We begin with the target, the head decoration protein from Enterobacteriaceae.

Target sequence: MPTPYTQLLSGTQELVSTLACFASAGEIKARTPLMQNGAGLMVEWDGTPGKAVYLTISDINTATKNRAQVYKCGVFNIDEINWPDTADTFEKKVSAFVGSGISVQPLGQ

Starting nanobody, numbered sequentially along the chain: EVQLVESGGGVVQPGGSLRLSCVASRIAEDTHYYAWYRQTPGNQRDWLATIFRYGGEKYADSVKGRFTVSRDNAKNTVYLQMNSLRPEDTALYYCRDIVDDYWGQGTLVTVSS

The two are predicted to dock like this:
Amino acid sequence: MPTPYTQLLSGTQELVSTLACFASAGEIKARTPLMQNGAGLMVEWDGTPGKAVYLTISDINTATKNRAQVYKCGVFNIDEINWPDTADTFEKKVSAFVGSGISVQPLGQ
Amino acid sequence: EVQLVESGGGVVQPGGSLRLSCVASRIAEDTHYYAWYRQTPGNQRDWLATIFRYGGEKYADSVKGRFTVSRDNAKNTVYLQMNSLRPEDTALYYCRDIVDDYWGQGTLVTVSS
């Protein structure tokens, strides 16, 4: 089977991870966009342009765990990300991470 | 500023049902989503359910299949339908605007004979 690294990444920028703190809000799947809430804690990105800052590395049950490593920087394959239903166009997805260390694009760009 | 007001708590028999409401006092922003929590004395608030603006739902394993979250955007109201209630469901129930991090005051549910 192909490695997750070669399927997940769509560019040559170095992948950077960091420790992030989460609000208690249930399970979040791997490769889900995250944003900061009013208390400064990570929650799932709600579809607001430019508000996504991190991407989950693994599945996280935030009901029982309040910290996890997340992707902070990198160029990711737009088709491998678990987008919320509100991000139903290419333009919404590309606009999500503008201003962060993360970029998204299709493979072969 | 957003104020959240929970209602619908009360005393109910084991096996019974109850519907909680949470009303936002301002016209809600279209990007907000909400969650329900409960708390017993001396414990942290436990997450129960989340509802997203466009209708996505998540549930804690302890309530999956018994509780249903829903929303009526025209009324700025979120609901928690609680069925098959058990004595261990006795708690103070809160709604929360997860994005802006506001909490309601809570509404008490007591499940006892």
């Amino acid at each position: 089977m192909p490695t997750p690294y070669t399927q997940l990444l769509s560019g040559t920028q170095e992948l950077v991870s960091t420790l992030a703190c989460f609000a208690s809000a249930g399970e979040i799947k791997a490769r889900t966009p995250l944003m900061q809430n009013g208390a400064g804690l990570m929650v799932e990105w709600d579809g607001t342009p430019g508000k996504a800052v991190y991407l989950t590395i693994s599945d996280i049950n935030t009901a029982t765990k309040n910290r996890a490593q997340v992707y902070k920087c990198g160029v990711f394959n737009i088709d491998e990300i678990n987008w919320p239903d509100t991000a139903d166009t290419f333009e919404k997805k590309v606009s999500a991470f503008v201003g962060s260390g993360i970029s998204v694009q299709p493979l072969g760009q | 500023e957003v104020q959240l007001v929970e209602s619908g708590g009360g005393v109910v028999q084991p096996g019974g049902s109850l519907r909680l409401s949470c009303v936002a006092s301002r016209i809600a922003e279209d990007t907000h989503y909400y969650a329900w929590y409960r708390q017993t004395p001396g414990n942290q608030r436990d997450w129960l359910a989340t509802i997203f603006r466009y209708g996505g739902e998540k549930y804690a394993d302890s309530v999956k299949g018994r509780f249903t979250v829903s929303r009526d955007n025209a009324k700025n109201t979120v609901y928690l339908q609680m069925n098959s209630l058990r004595p261990e469901d006795t708690a103070l129930y809160y709604c929360r605007d997860i994005v802006d991090d506001y909490w309601g005051q809570g509404t008490l549910v007591t499940v006892s004979s």

Every structure and binding outcome here is computed from predicted interfaces; nothing has been measured.

## Trial 1: Tyr33Phe, Tyr54Asn, Val99Leu

Three binder residues change at once. In CDR1, the Tyr33 side chain hydrogen-bonds to the backbone of the target's Glu44 and rests against Asp46. In CDR2, Tyr54 leans on Thr86. In CDR3, Val99 sits against Met35 and pairs backbone to backbone with Gly38. Place your guess now.

Predicted binding is much weaker, so the starting design remains the reference. The model finds no placement it trusts, which leaves no new contacts to read. One likely factor is that Phe33 lacks tyrosine's hydroxyl and cannot replace its side-chain hydrogen bond. The three substitutions arrive together, so none can be blamed alone.

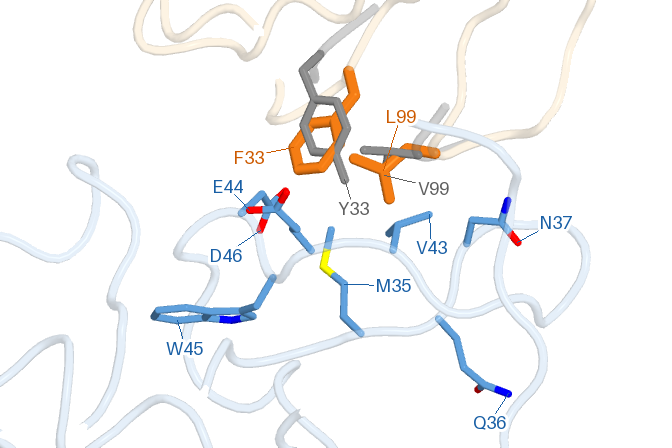
Val99Leu and Tyr33Phe near target residues Met35, Asn37, Glu44 and Asp46, with old side chains gray, new ones orange and the target blue. Only one of the repeated predictions is pictured each time, with dashes for its possible hydrogen bonds; the text follows the consensus of the predictions, so the two can differ.

## Trial 2: Arg53Leu, Ile98Leu, Val99Ile

Arg53, in CDR2, has no steady contact with the target. Ile98, in CDR3, packs against Val43, while its backbone hydrogen-bonds to Asn37. Its neighbor Val99 is as we left it, against Met35 and paired with Gly38.

This variant is expected to be a much stronger binder, and it becomes the reference. Leu98 now packs on Ala25 and keeps the backbone bond to Asn37. Ile99 keeps its pairing with Gly38 but not the Met35 contact, and Leu53 only grazes Thr86. Elsewhere, Tyr33 gains contacts with Glu44 and the backbone of Trp45, and Asp101 gains packing on Asn37. The nonpolar match between Leu98 and Ala25 probably helps, though the three substitutions share the credit.

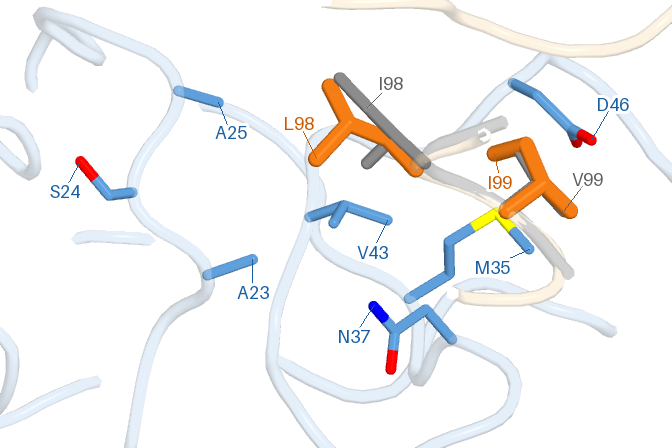
Val99Ile and Ile98Leu near target residues Ala25, Met35, Asn37 and Val43.

## Trial 3: Tyr33His, Ile99Leu

In the reference, Tyr33 packs on Glu44 and Asp46, and its side chain hydrogen-bonds to the backbone of Trp45. Ile99 pairs with the backbone of Gly38.

The pair is predicted to weaken binding, and the reference stays. His33 keeps only Asp46. Leu99 holds the Gly38 pairing and adds packing on Asp46, as does Leu53, while Tyr54 lets go of Asp85. The lost hydrogen bond at position 33 may outweigh the extra packing, but the trial does not separate the two substitutions.

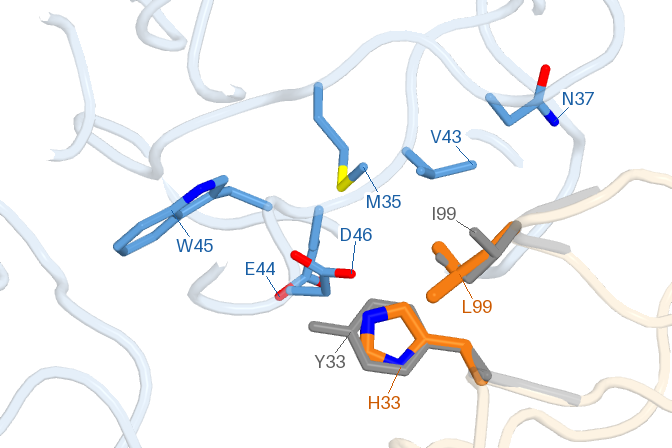
Ile99Leu and Tyr33His near target residues Asn37, Glu44, Trp45 and Asp46.

## Trial 4: Ile99Tyr, Asp100Thr, Asp101Glu

All three lie side by side in CDR3. Ile99 pairs with Gly38, Asp100 just brushes that same glycine, and Asp101 packs on Asn37, Gly38 and Ala39.

The trio is predicted to diminish binding greatly, so the reference is unchanged. No reliable pose emerges, and the contacts cannot tell us why. A plausible contributor is Tyr99, a far bulkier side chain than isoleucine in a closely packed stretch.

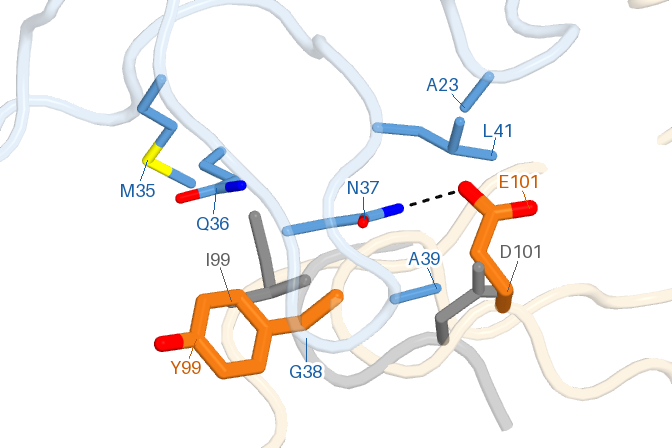
Asp101Glu and Ile99Tyr near target residues Met35, Asn37, Gly38 and Ala39.

## Trial 5: Phe52His, Tyr54His, Leu98Ser

Phe52, in CDR2, packs on Glu44. Tyr54 touches Asp85 and Thr86. Leu98 covers Ala25, with its backbone bonded to Asn37.

Here, too, predicted binding is much weaker, and the reference holds. The modelled complex is too uncertain to give contacts. Serine is small and polar, so it probably cannot supply the nonpolar contact that Leu98 makes with Ala25. The two histidines may matter as well.

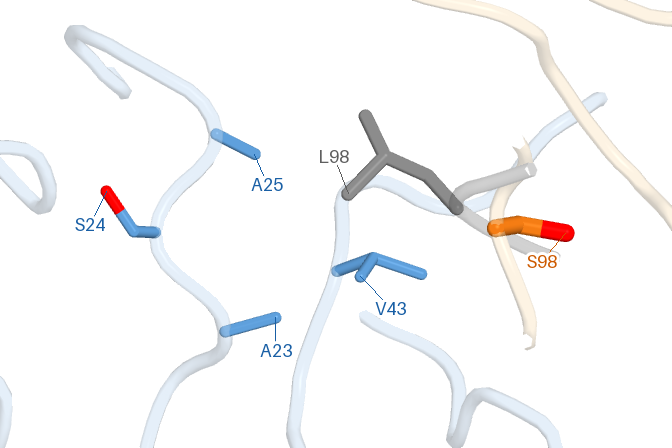
Leu98Ser near target residues Ala23, Ser24, Ala25 and Val43.

## Trial 6: Phe52Leu

This is a single substitution in CDR2, at the residue whose ring packs on the target's Glu44.

Leu52 is predicted to strengthen binding, and it joins the reference. Because nothing else changes, the gain belongs to this substitution. Yet the new side chain makes only slight contact with Glu44, less than phenylalanine did, so the contacts do not explain the improvement.

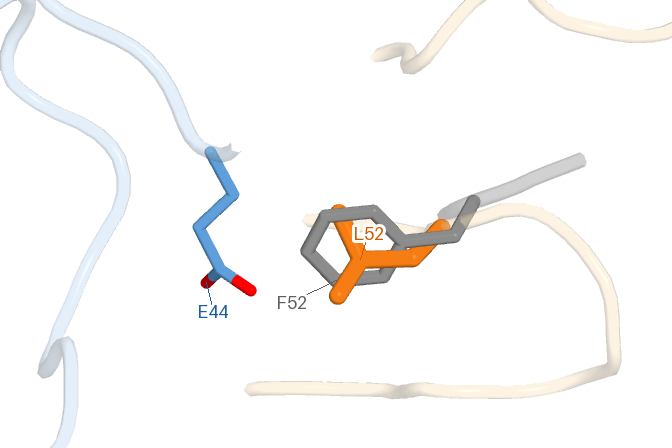
Phe52Leu beside target residue Glu44.

## Trial 7: Tyr33His, Tyr34Met

Both residues are in CDR1. Tyr33 packs on Glu44 and Asp46 and hydrogen-bonds to the backbone of Trp45. Tyr34 has no steady contact with the target.

Together they are predicted to boost binding, and both are carried forward. The His33 side chain now hydrogen-bonds to the backbone of Glu44 and still packs on Asp46. Met34 remains without a steady contact. In CDR2, Leu52 packs on Glu44, Leu53 on Asp46, and Tyr54 on Pro84 in place of Asp85. Histidine is both polar and aromatic, which likely suits this spot. In trial 3 it lacked that hydrogen bond and had different company, so its own share is unclear.

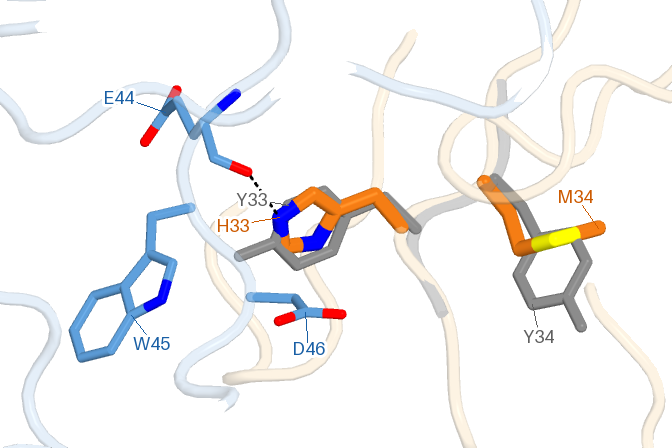
Tyr33His and Tyr34Met near target residues Glu44, Trp45 and Asp46.

## Trial 8: Tyr54Asp

Again one substitution, at the CDR2 residue that now packs on Pro84.

Predicted binding is essentially unchanged, and the reference stays as it is. The Asp54 side chain gains a hydrogen bond to the backbone of Asp85, but it also puts a negative charge close to that residue's own. The gain and the repulsion may roughly cancel.

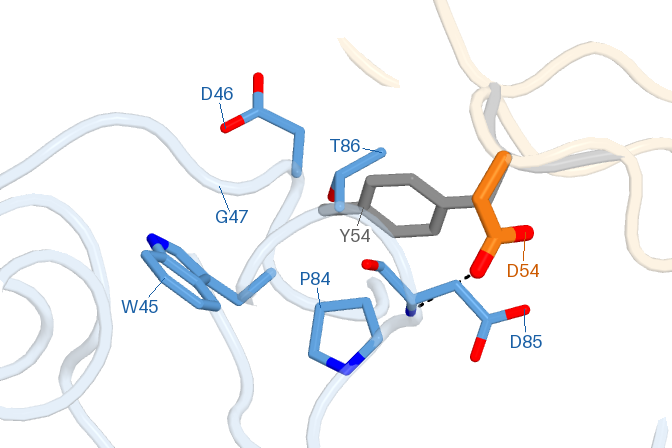
Tyr54Asp near target residues Pro84, Asp85 and Thr86.

## Trial 9: Ala28Asp, Tyr54Lys, Ile99Tyr

Ala28, in CDR1, has no steady contact. Tyr54 packs on Pro84. Ile99 now sits against Met35 as well as pairing with Gly38.

This combination is expected to be a weaker binder, and the reference survives. Tyr99 keeps both of its old contacts and adds a hydrogen bond to the target's Lys51. The binder's His32 gains a hydrogen bond and packing at Asp46, Lys54 moves to Thr86, and Asp28 touches nothing steadily. Against that, Leu53 loses Asp46 and Asp101 loses Gly38. Those losses may count for more, but the contacts do not settle it.

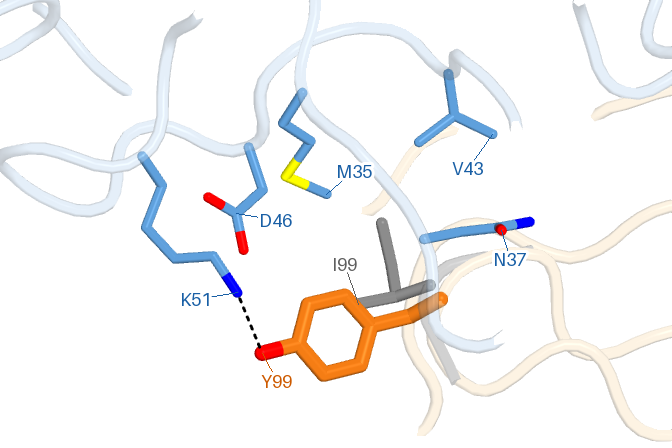
Ile99Tyr near target residues Met35, Asn37, Asp46 and Lys51.

## Trial 10: Thr50Ile, Arg96Val, Ile99Tyr

Thr50, in CDR2, uses its side chain to hydrogen-bond to the backbone of Ala25. Arg96, at the start of CDR3, lightly touches Ala23, Ser24 and Leu41. Ile99 has the contacts just described.

Predicted binding is far weaker, and the reference does not move. The model gives no dependable interface. Isoleucine's side chain cannot form hydrogen bonds, so the Thr50 contact is probably lost, though the other two substitutions may also do harm.

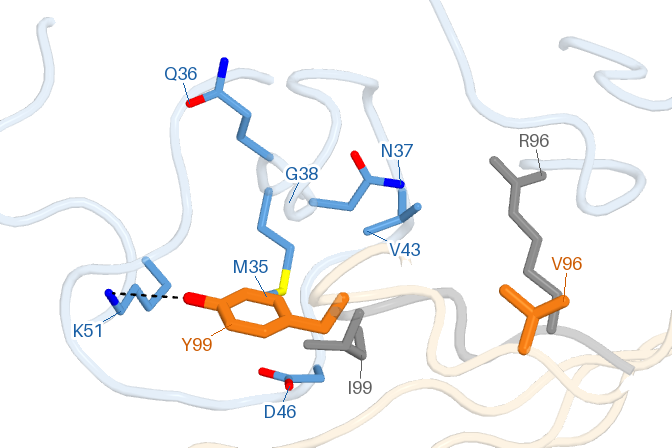
Ile99Tyr and Arg96Val near target residues Met35, Asn37, Gly38 and Lys51.

## Trial 11: Leu52Tyr, Asp100Asn

Leu52 packs on Glu44, and Asp100 grazes Gly38.

The pair is predicted to weaken binding by a wide margin, so neither is kept. Locally that is surprising: Tyr52 still packs on Glu44 and adds a hydrogen bond to it, and Asn100 touches Gly38 as before. The losses are elsewhere. Leu53 leaves Asp46, Lys58 no longer packs on Gly26, and Asp101 gives up its hydrogen bond to Asn37. Losing that polar contact is a likely part of the cost.

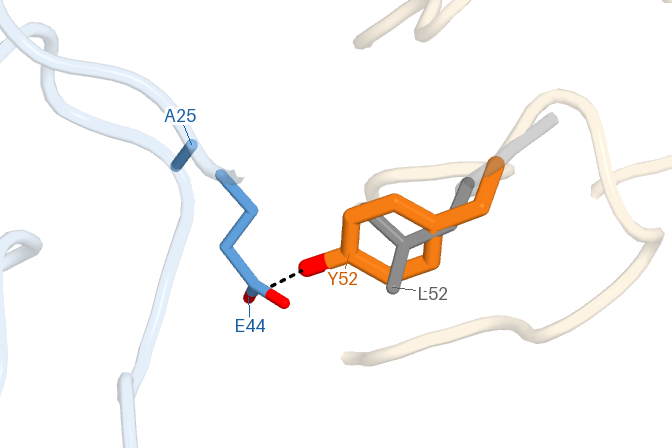
Leu52Tyr near target residues Ala25 and Glu44.

## Trial 12: Leu52Met, Leu98Ile

Leu52 is on Glu44. Leu98 packs on Ala25 while its backbone bonds to Asn37.

This design is expected to be a weaker binder, and the reference remains. Met52 still packs on Glu44. Ile98 keeps the backbone bond but loses Ala25, Lys58 no longer packs on Glu27, and Asp101 loses its contacts with Asn37. The change of side-chain shape at 98 probably costs the nonpolar contact, although Met52 could contribute.

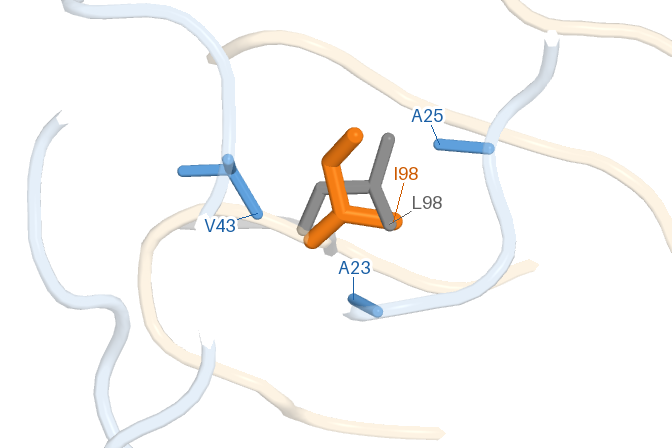
Leu98Ile near target residues Ala23, Ala25 and Val43.

## Trial 13: Leu52Ser, Asp101Glu

Leu52 packs on Glu44. Asp101 hydrogen-bonds to Asn37 and packs on Asn37, Gly38 and Ala39.

Predicted binding is weaker, and both substitutions are dropped. Ser52 has no steady contact, probably because its side chain is so short. Glu101 keeps the hydrogen bond but not the packing on Asn37, and His33 comes away from Asp46.

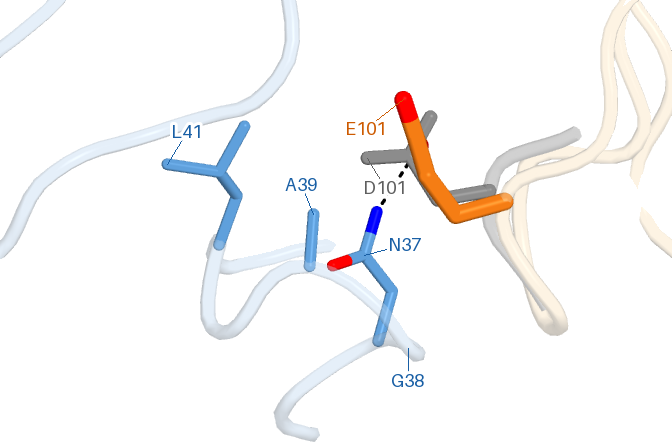
Asp101Glu near target residues Asn37, Gly38 and Ala39.

## Trial 14: Leu52Phe, Leu53Met, Tyr54Leu

These are three neighbors in CDR2, packing on Glu44, Asp46 and Pro84 in turn.

The set is predicted to diminish binding severely, and the reference stands. Phe52 and Met53 keep their partners, Leu54 shifts to Thr86, and Lys58 loses its packing on Gly26. Those changes look too modest to explain so large a drop.

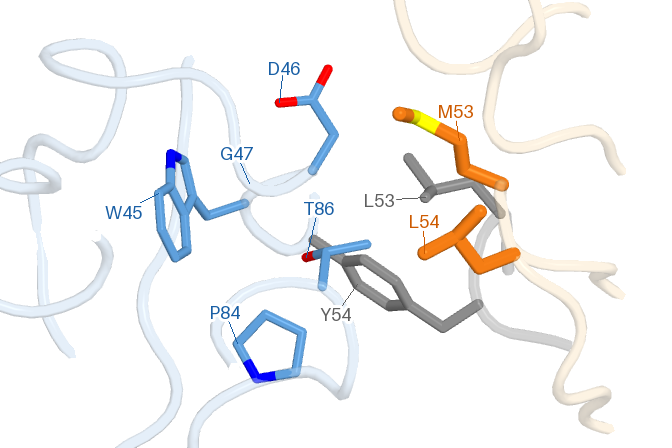
Tyr54Leu and Leu53Met near target residues Asp46, Pro84 and Thr86.

## Trial 15: Leu52Phe, Tyr54Leu, Arg96Thr

Positions 52 and 54 again start from Glu44 and Pro84, and Arg96 from its light touch on Ala23, Ser24 and Leu41.

Predicted binding is again much weaker, leaving the reference in place. No trustworthy pose comes back. Arg96Thr removes a positive charge and much of the side chain's length, which may matter, but the trial cannot isolate it.

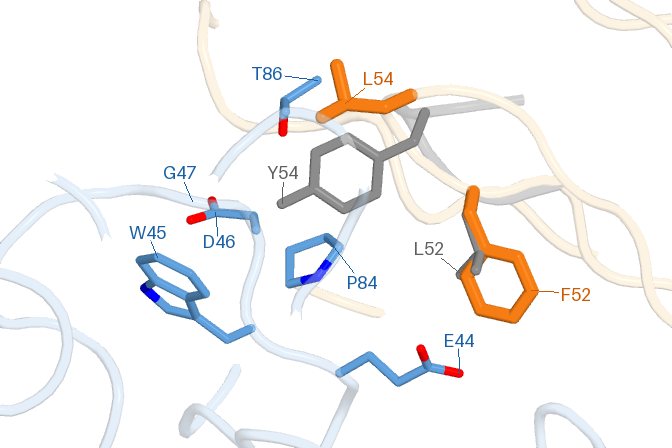
Tyr54Leu and Leu52Phe, laid onto the earlier design's pose, near target residues Glu44, Asp46, Pro84 and Thr86.

## Trial 16: Tyr54Leu, Leu98Tyr, Asp101Trp

Tyr54 packs on Pro84, Leu98 on Ala25, and Asp101 holds Asn37 while packing on Gly38 and Ala39.

This is expected to be a much weaker binder, and the reference is kept. The predicted interface is not dependable. Two large aromatic side chains replace smaller ones in CDR3, so crowding is a reasonable suspicion.

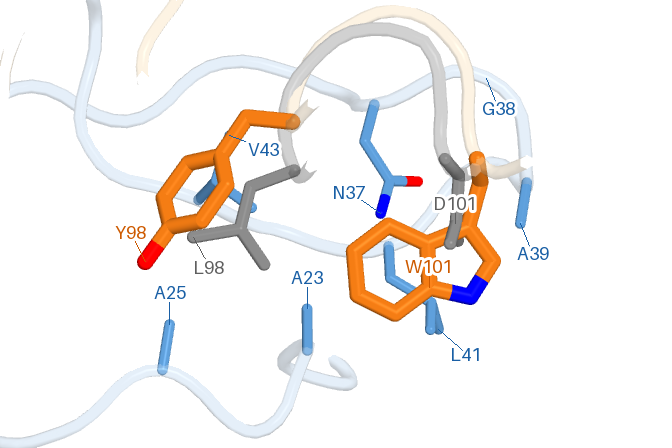
Asp101Trp and Leu98Tyr near target residues Ala25, Asn37, Gly38 and Ala39.

## The final design

The overall best is the design from trial 7, with a much stronger predicted interface than the start. It carries Tyr33His, Tyr34Met, Phe52Leu, Arg53Leu, Ile98Leu and Val99Ile.

Final sequence: EVQLVESGGGVVQPGGSLRLSCVASRIAEDTHHMAWYRQTPGNQRDWLATILLYGGEKYADSVKGRFTVSRDNAKNTVYLQMNSLRPEDTALYYCRDLIDDYWGQGTLVTVSS

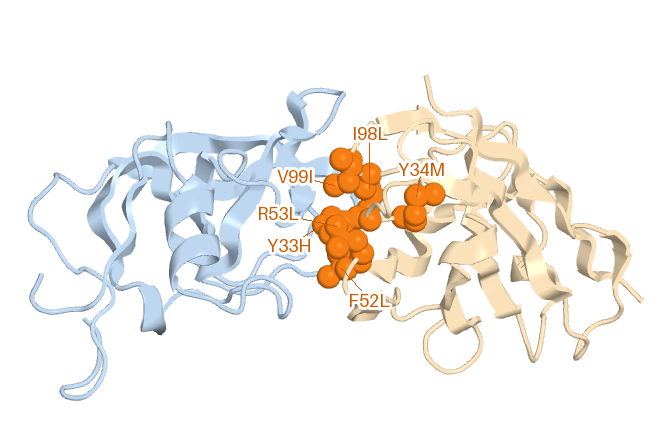
The whole final complex, with the target pale blue, the binder pale orange, and the side chains that differ from the start shown as orange spheres.

## What this target wants from a binder

The predictions favor a compact, nonpolar CDR3 center. Leucine at 98 suits Ala25; isoleucine, serine and tyrosine there all appear in weaker designs. Isoleucine serves well at 99, while leucine and tyrosine appear only in losing combinations. Beside them, keep aspartate at 101 for Asn37, Gly38 and Ala39: glutamate and tryptophan never appear in an improved design.

In CDR2, leucine at 52 is the clearest lesson, since it beat phenylalanine alone. Leucine at 53 packs on Asp46. Threonine at 50 and lysine at 58 are worth keeping, the first for its hydrogen bond to the backbone of Ala25, the second for its salt bridge with Glu44. Position 54 is more forgiving, at least of aspartate.

In CDR1, position 33 favors an aromatic side chain that can also hydrogen-bond, such as histidine or tyrosine. In the framework, Tyr37 and Trp47 hold the stretch around Ser24 to Gly26 and were never varied.

Avoid bulky aromatics in the CDR3 center, polar replacements for Leu98, and the loss of Arg96, whose two replacements both came in much weaker designs. Most of these warnings rest on grouped substitutions, so treat them as leads to test one at a time.